User: The target is the transferrin-binding protein B C-lobe/N-lobe beta-barrel domain-containing protein from Sphingomonas.

Target sequence: MTGTLSDAGSGVSLAYDAATGGYTIRDATGASTSFLPANREANTAPGRSDAVATVYAKSSGNRDDELILFNPGSGNTQLALTYVSYGAWQALTDNGATSTLATQYFVFGIRQSPTQPSTGSASYTTKPDGLWVTPNGVYSLSGTSSFTANFSAMTVSTQLNLTGTLATDSSTTRSLGTFNGTGTIAALGGGFTGSFTQSGTDAGGNTYSGGFTGAFFGPQGQEVGYSFRLTGTGGTAVGAVVGRGN

Starting binder: MAEYLFYMLLKKFNFERLSDPDPDGSYIVEIELEVGGVTYSLYVKVYIYYDDDGDPDYIELDFLTPDELN

Co-folded model of the target and the binder:
């Protein structure tokens, strides 16, 4: 996917400059960095390839930055996406005795035009992806999700059912649990924001709170994406949900 | 998704950054992981593997649990 892109309002924005072929990513504090085509690296992460995601990397001083952009359609063959995808920005700072690694997830793509508003109600087939950090380890998130929009009421509803797989042992899984989200759609194509209510607990009896921010993508809102954050006594989970209309 | 985080760490802890290992050929580093506005201290054990000539060949990383730190 190419062209002018924007984050769905999660506080992280991604901009593409067609003249240079470069991307600029900016966080909620206004700190930013840019990646040019020369920063592209082969995706050799275990179990991944360039077909799944495009990786950019650069180093400056004591800091390494990586941008991972998942490729719509080719990287998610279960959902044939055209307009929306998701990605990650990872920054590693070497402070000598320790290092700090910051990771942020976002959705991006070709936003629905505010001059082509949706009407009625729609359901979407969606899929979650993400990261769950606990005191006992780092998990990759997977699971199921649902998403509906009511454009007459300007509301959205979503459910996440999430499971973590331990990054260092793929045979170890733990339930993060079920989260029910509701939110409001902003006027004039401003996207949507909402919050989650958890059903039950994670596998360890912990509870989480948080929310989501997202938008509709494609000329007629054919696709949807949101980023989410869940924080509690058991850790923090972040990630994205993307999908297409039914 | 954690595989990209893990792979970034694996690239960073190459042979040029290795210090004197413990007697078992490993050592522990602390990573402060910032996610969702929250910071977690994670402990990573770095294993060094050697070729037949005794030179460093590759490394592996593992995240330690609290039980393994004690």
């Amino acid at each position: 996917m190419t062209g002018t892109l924007s984050d769905a309002g999660s506080g992280v924005s991604l901009a593409y400059d067609a003249a240079t072929g470069g991307y600029t990513i900016r966080d909620a504090t206004g700190a930013s960095t840019s990646f040019l085509p020369a920063n592209r690296e082969a995706n050799t992460a275990p179990g991944r390839s360039d077909a799944v995601a495009t990786v950019y990397a650069k180093s400056s001083g004591n800091r390494d930055d990586e941008l991972i952009l998942f490729n719509p359609g080719s990287g998610n063959t279960q959902l044939a996406l055209t307009y929306v995808s998701y990605g990650a920005w990872q920054a590693l700072t070497d402070n000598g005795a320790t290092s700090t690694l910051a990771t942020q997830y976002f959705v991006f793509g070709i936003r629905q035009s505010p001059t082509q508003p949706s009407t009625g109600s729609a359901s979407y087939t969606t899929k979650p992806d993400g990261l769950w950090v606990t005191p006992n380890g780092v998990y990759s998130l997977s699971g199921t999700s649902s998403f509906t929009a009511n454009f007459s009421a300007m509301t959205v509803s979503t459910q996440l059912n999430l499971t973590g797989t331990l990054a260092t042992d793929s045979s170890t899984t733990r339930s993060l649990g079920t989260f029910n989200g509701t939110g409001t759609i902003a006027a004039l194509g401003g996207g949507f924001t909402g919050s989650f209510t958890q059903s039950g607990t994670d596998a360890g009896g912990n509870t989480y709170s948080g929310g989501f921010t997202g938008a509709f993508f494609g000329p007629q809102g054919q696709e949807v994406g949101y980023s989410f954050r869940l924080t509690g006594t058991g850790g923090t989970a972040v990630g994205a949900v993307v999908g297409r209309g039914n | 998704m954690a595989e990209y985080l893990f792979y970034m760490l694996l690239k960073k802890f190459n042979f040029e950054r290795l210090s004197d290992p413990d007697p078992d050929g490993s050592y522990i580093v602390e990573i402060e992981l910032e996610v969702g506005g929250v910071t977690y201290s994670l402990y990573v054990k770095v294993y060094i593997y050697y070729d037949d000539d005794g030179d460093p060949d590759y490394i592996e990383l593992d995240f330690l649990t609290p039980d393994e730190l004690n």

All structures and binding effects here are computed predictions, not measurements.

With this binder as the template, does the F6M+M8F+V38E variant still hold onto the target as well as before?

Model: Yes, about as well, by prediction. In the binder's helix, M6 trades target T168 for A167. On its first strand, F8 keeps methionine's contacts and adds target A91 and L101, while position 38 stays peripheral. The template is unchanged.

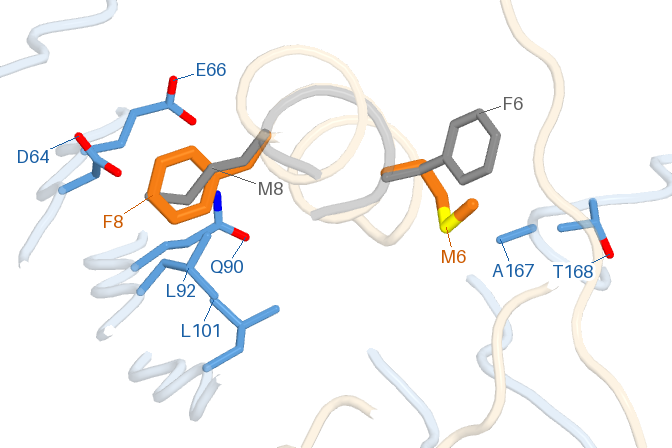
M8F and F6M near target Q90, L101, A167 and T168, with old side chains gray, new ones orange and target residues blue. Here and below, any dashes link polar atoms that lie close in one sampled model; the text follows the consensus of the predictions, so the two can differ.

User: Does L5N+E34N+G36K favour binding or disfavour it?

Model: The prediction disfavours it. N5 hydrogen-bonds to target Y105 but gives up leucine's packing on L101. N34 keeps the backbone pairing with the target, and loop residue K36 reaches target S10 and R229. Lost hydrophobic packing or lysine beside arginine could be responsible.

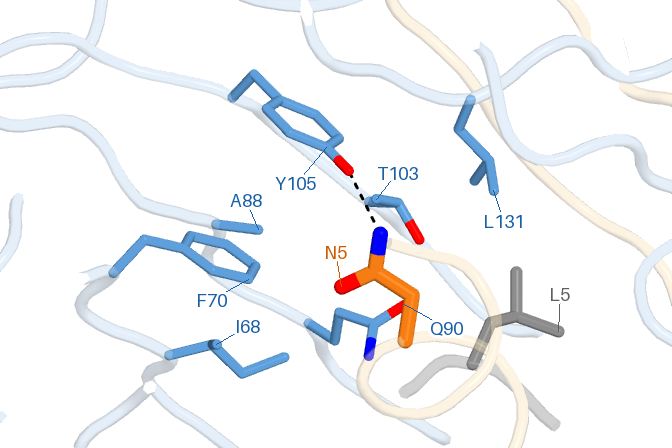
L5N near target Q90, T103 and Y105.

User: If E30A+L42M were made, would you call the result a stronger or weaker binder?

Model: Neither; predicted binding is comparable, so the template stays. A30 largely lets go of target T98, while M42 settles against target P135 and G137, which leucine did not engage.

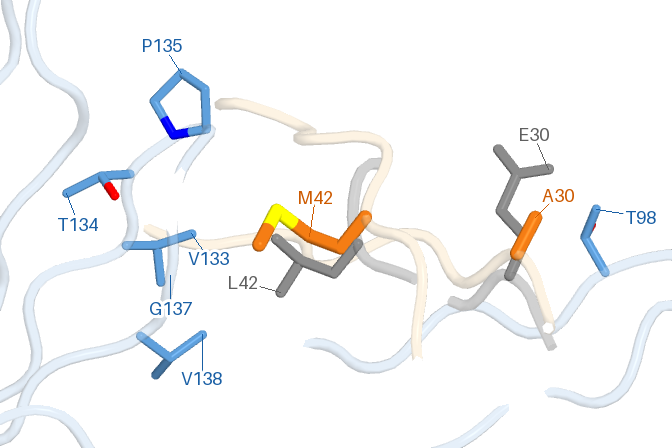
L42M and E30A near target T98, P135 and G137.

User: Does E30M+G36K hold on as well as the template?

Model: No, it is predicted to hold less well. M30 touches target T98 as glutamate did, and K36 again meets target R229. Both G36K variants fare worse, suggesting that this loop prefers flexible glycine to a positive charge beside arginine.

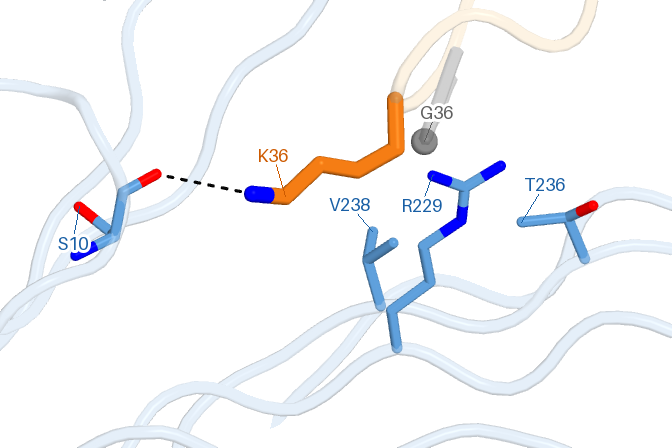
G36K near target S10, R229 and V238.

User: Does L5E+Y40F favour binding or disfavour it?

Model: It strongly disfavours predicted binding, and no reliable complex emerges. L5E puts a charge where leucine lay against target L101, and Y40F removes a hydroxyl from a residue that hydrogen-bonded to target T236. Burying that charge is a plausible cause.

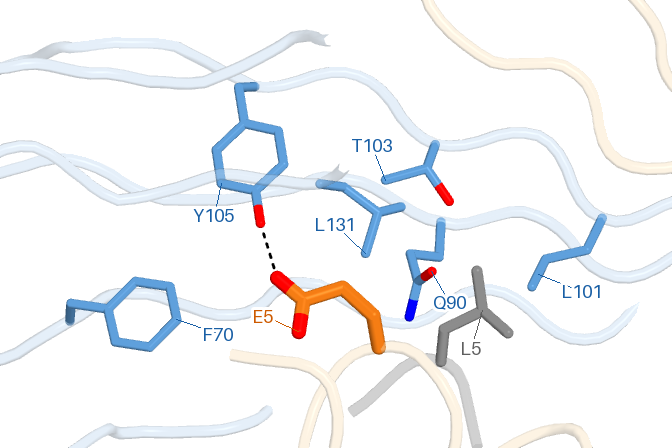
L5E near target Q90, L101 and Y105.

User: Would E3Y+P66L make a stronger or weaker binder?

Model: Neither, in the model. Y3 still rests against target R48 without glutamate's salt bridge, so that charge pair looks dispensable. Loop position 66 only grazes target P135 either way. The template stands.

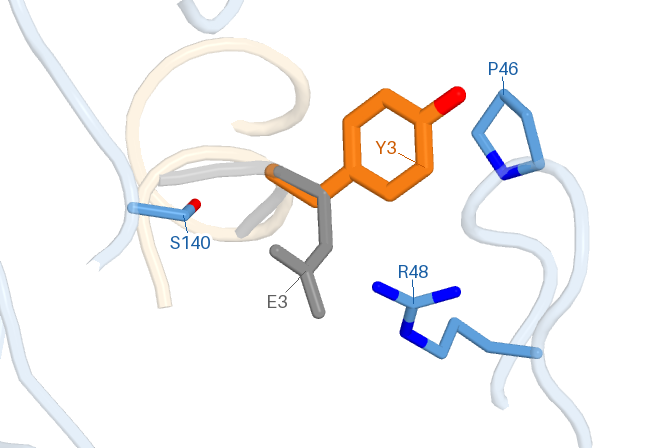
E3Y near target P46, R48 and S140.

User: Does E34R+Y40N still hold on as well?

Model: Yes, just as well, the prediction says, leaving the template unchanged. Despite the charge reversal, R34 keeps its backbone bonds to target L101 and T103, as strand pairing allows. N40 retains only target V133, so tyrosine's bonds to T236 seem expendable, pointing further to L5E in the earlier collapse.

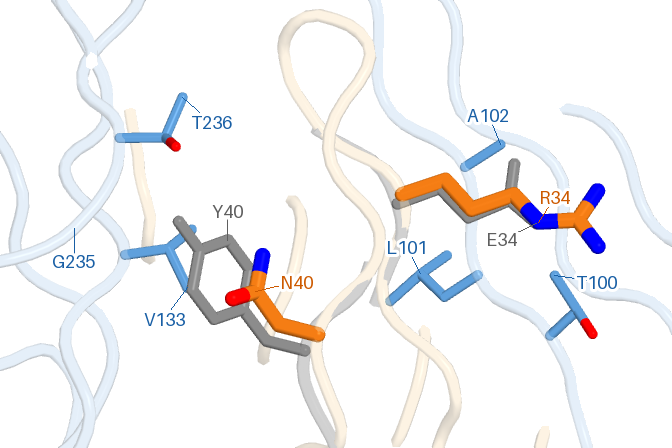
E34R and Y40N near target T100, L101, V133 and T236.

User: Does Y4F+E32K favour binding or disfavour it?

Model: It favours predicted binding and becomes the template. F4 loses tyrosine's hydrogen bond to target N43 but keeps its packing, including I68 and F70, and adds A53. That largely nonpolar patch may suit a ring without a hydroxyl. K32 keeps its strand pairing and adds target T100, so either edit could be responsible.

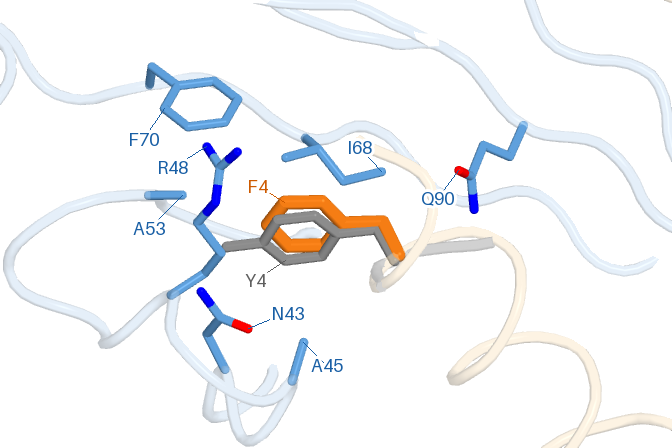
Y4F near target N43, A53, I68 and F70.

User: Would K11H+F13N+K32N be stronger or weaker?

Model: Weaker, by prediction. In the binder's loop, H11 loses lysine's salt bridges to target E41 and E66, and N13 replaces ring packing on target S99 with a hydrogen bond. N32 preserves lysine's contacts. The loop edits look likelier causes, though neither is isolated.

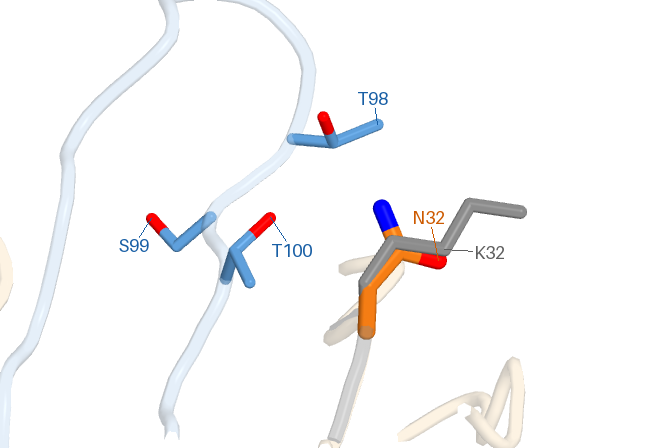
K32N near target T98, S99 and T100.

User: Does A2L+F13R hold on as well as the template?

Model: No, its modelled hold is weaker. L2 touches target A167 but loses alanine's packing and backbone bond at S140, perhaps because the helix start has little room. R13 only brushes target S99, where phenylalanine packed.

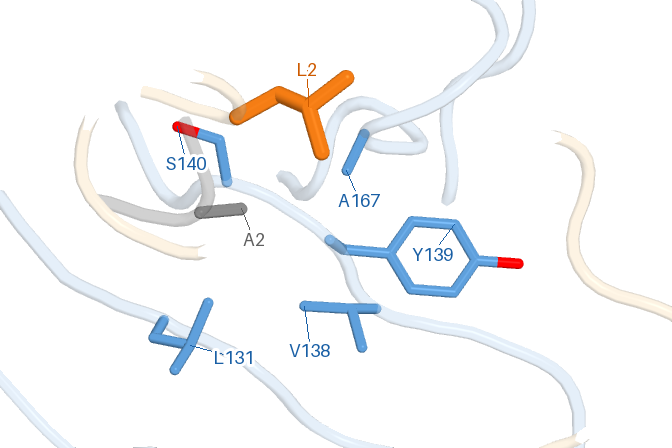
A2L near target S140 and A167.

User: Does E3L+F4L+V38A favour binding or disfavour it?

Model: It is predicted to disfavour it. L3 loses its links to target R48 and S140, and A38 remains marginal. L4 still reaches target R48 and F70, but no longer N43, A45, A53 or I68. With the salt bridge dispensable earlier, I suspect leucine underfills the ring's site.

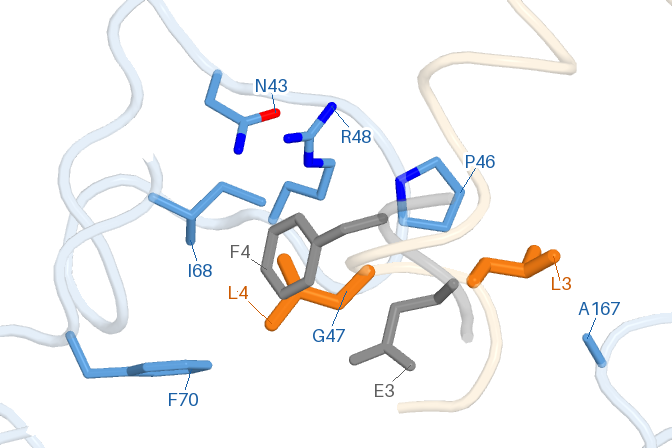
F4L and E3L near target R48, I68 and F70.

User: Would E3R+E34D+L61E be stronger or weaker?

Model: Much weaker in the prediction, with no trustworthy binding arrangement. R3 could repel target R48, formerly glutamate's partner. Aspartate is a poor strand former, a risk where binder position 34 pairs with the target. L61 hardly met the target, so a charge there might instead disturb the binder's fold.

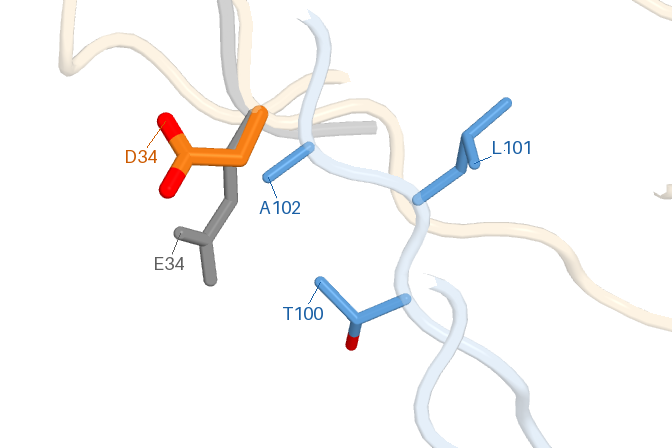
E34D near target T100, L101 and A102.

User: Does F13W+L42G still hold on as well?

Model: No, it is expected to hold less well. W13 loses phenylalanine's contact with target S99, and G42 has no lasting contact where leucine skimmed target P135. The larger ring may fit poorly, or glycine may loosen the binder's third strand.

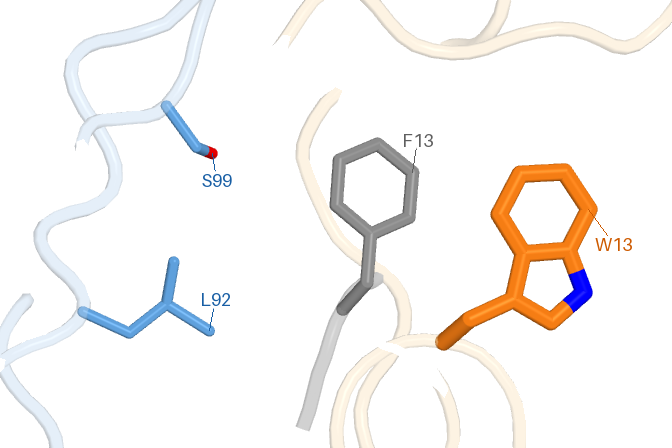
F13W near target L92 and S99.

User: Does K11N+R17T favour binding or disfavour it?

Model: Neither, the model suggests, so the template stays. N11 gives up salt bridges to target E41 and E66, and T17 gives up one to target D94. These loop charges may be exposed enough that water compensates, which also weakens the case against K11H.

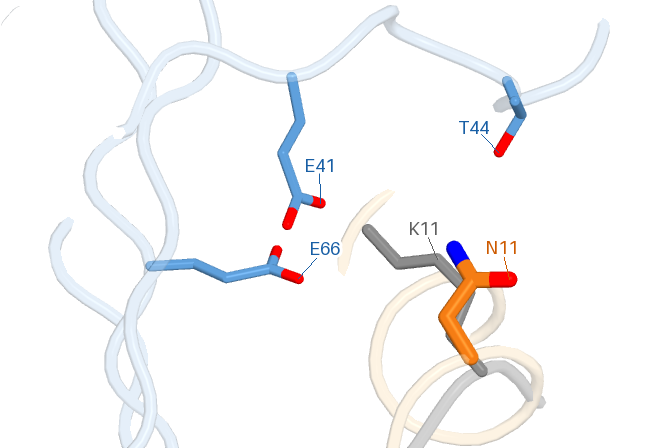
K11N near target E41, T44 and E66.

User: Would E3S+L9K+E30P be stronger or weaker?

Model: Much stronger, by prediction, and it becomes the template. The binder shifts on the target. Position 9 leaves target L101, and its lysine lies against E41 and A57, hydrogen-bonds to A42 and T44, and makes a backbone bond to E66. This polar, acidic patch plausibly suits a long, positive side chain. S3 bonds to the backbone of target G47 in place of the R48 salt bridge, while P30 makes no steady contact. The three edits share the credit.

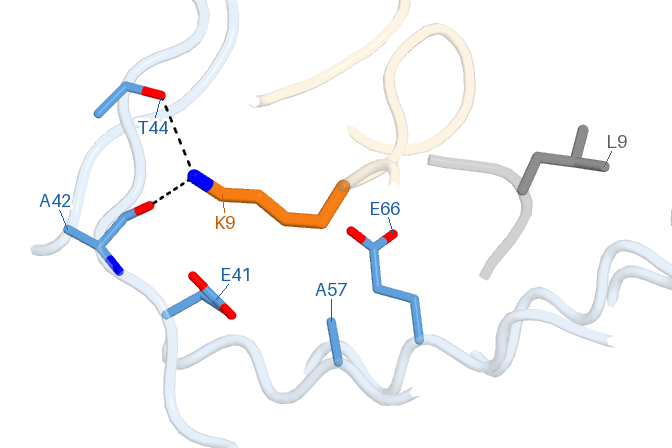
L9K near target E41, A42, T44, A57 and E66, with the old binder laid onto the new pose.

User: Does F15L+L42T hold on as well as that template?

Model: No, predicted binding weakens. Loop residue L15 loses the ring's contact with target L92, and T42 loses leucine's with target P135. Both smaller side chains probably fall short of these nonpolar surfaces.

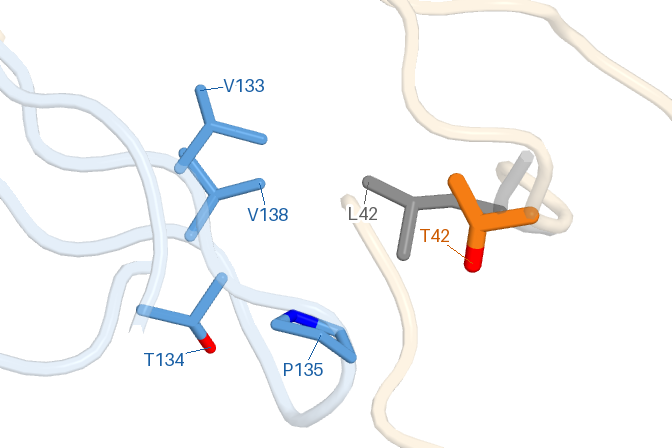
L42T near target V133, P135 and V138.

User: Which design is best overall, and what does this target want?

Model: The best carries Y4F+E32K and E3S+L9K+E30P, and is predicted to bind far better than the start.

Final binder: MASFLFYMKLKKFNFERLSDPDPDGSYIVPIKLEVGGVTYSLYVKVYIYYDDDGDPDYIELDFLTPDELN

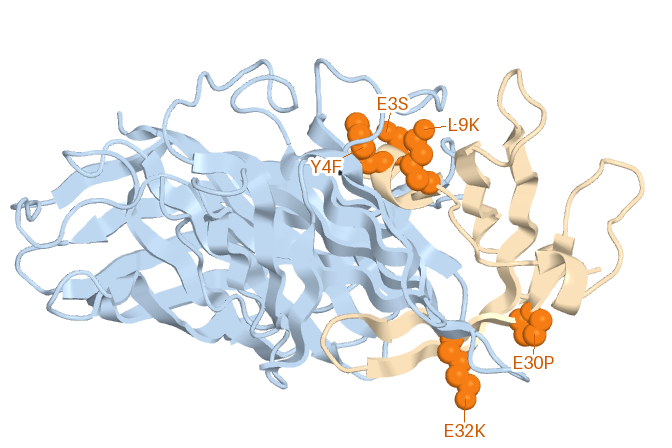
The whole final complex, target pale blue and binder pale orange, with side chains that differ from the start as orange spheres.

The predictions favour a hydrophobic helix face, with binder F4 on target I68 and F70, and L5 on target T103 and Y105. They favour small residues at binder positions 2 and 3, and lysine at 9 beside target E41. Binder positions 32 to 34 pair with target S99 to T103 through the backbone, so strand compatibility seems to matter more than charge. Phenylalanines at binder 13 and 15 cover target L92, and a long nonpolar side chain at 42 meets target P135.

Since edits came in groups, the cautions are inferences. The predictions argue against polar residues at binder position 5, lysine at 36, shrinking 4, 15 or 42, replacing F13, and combining R3, D34 and E61.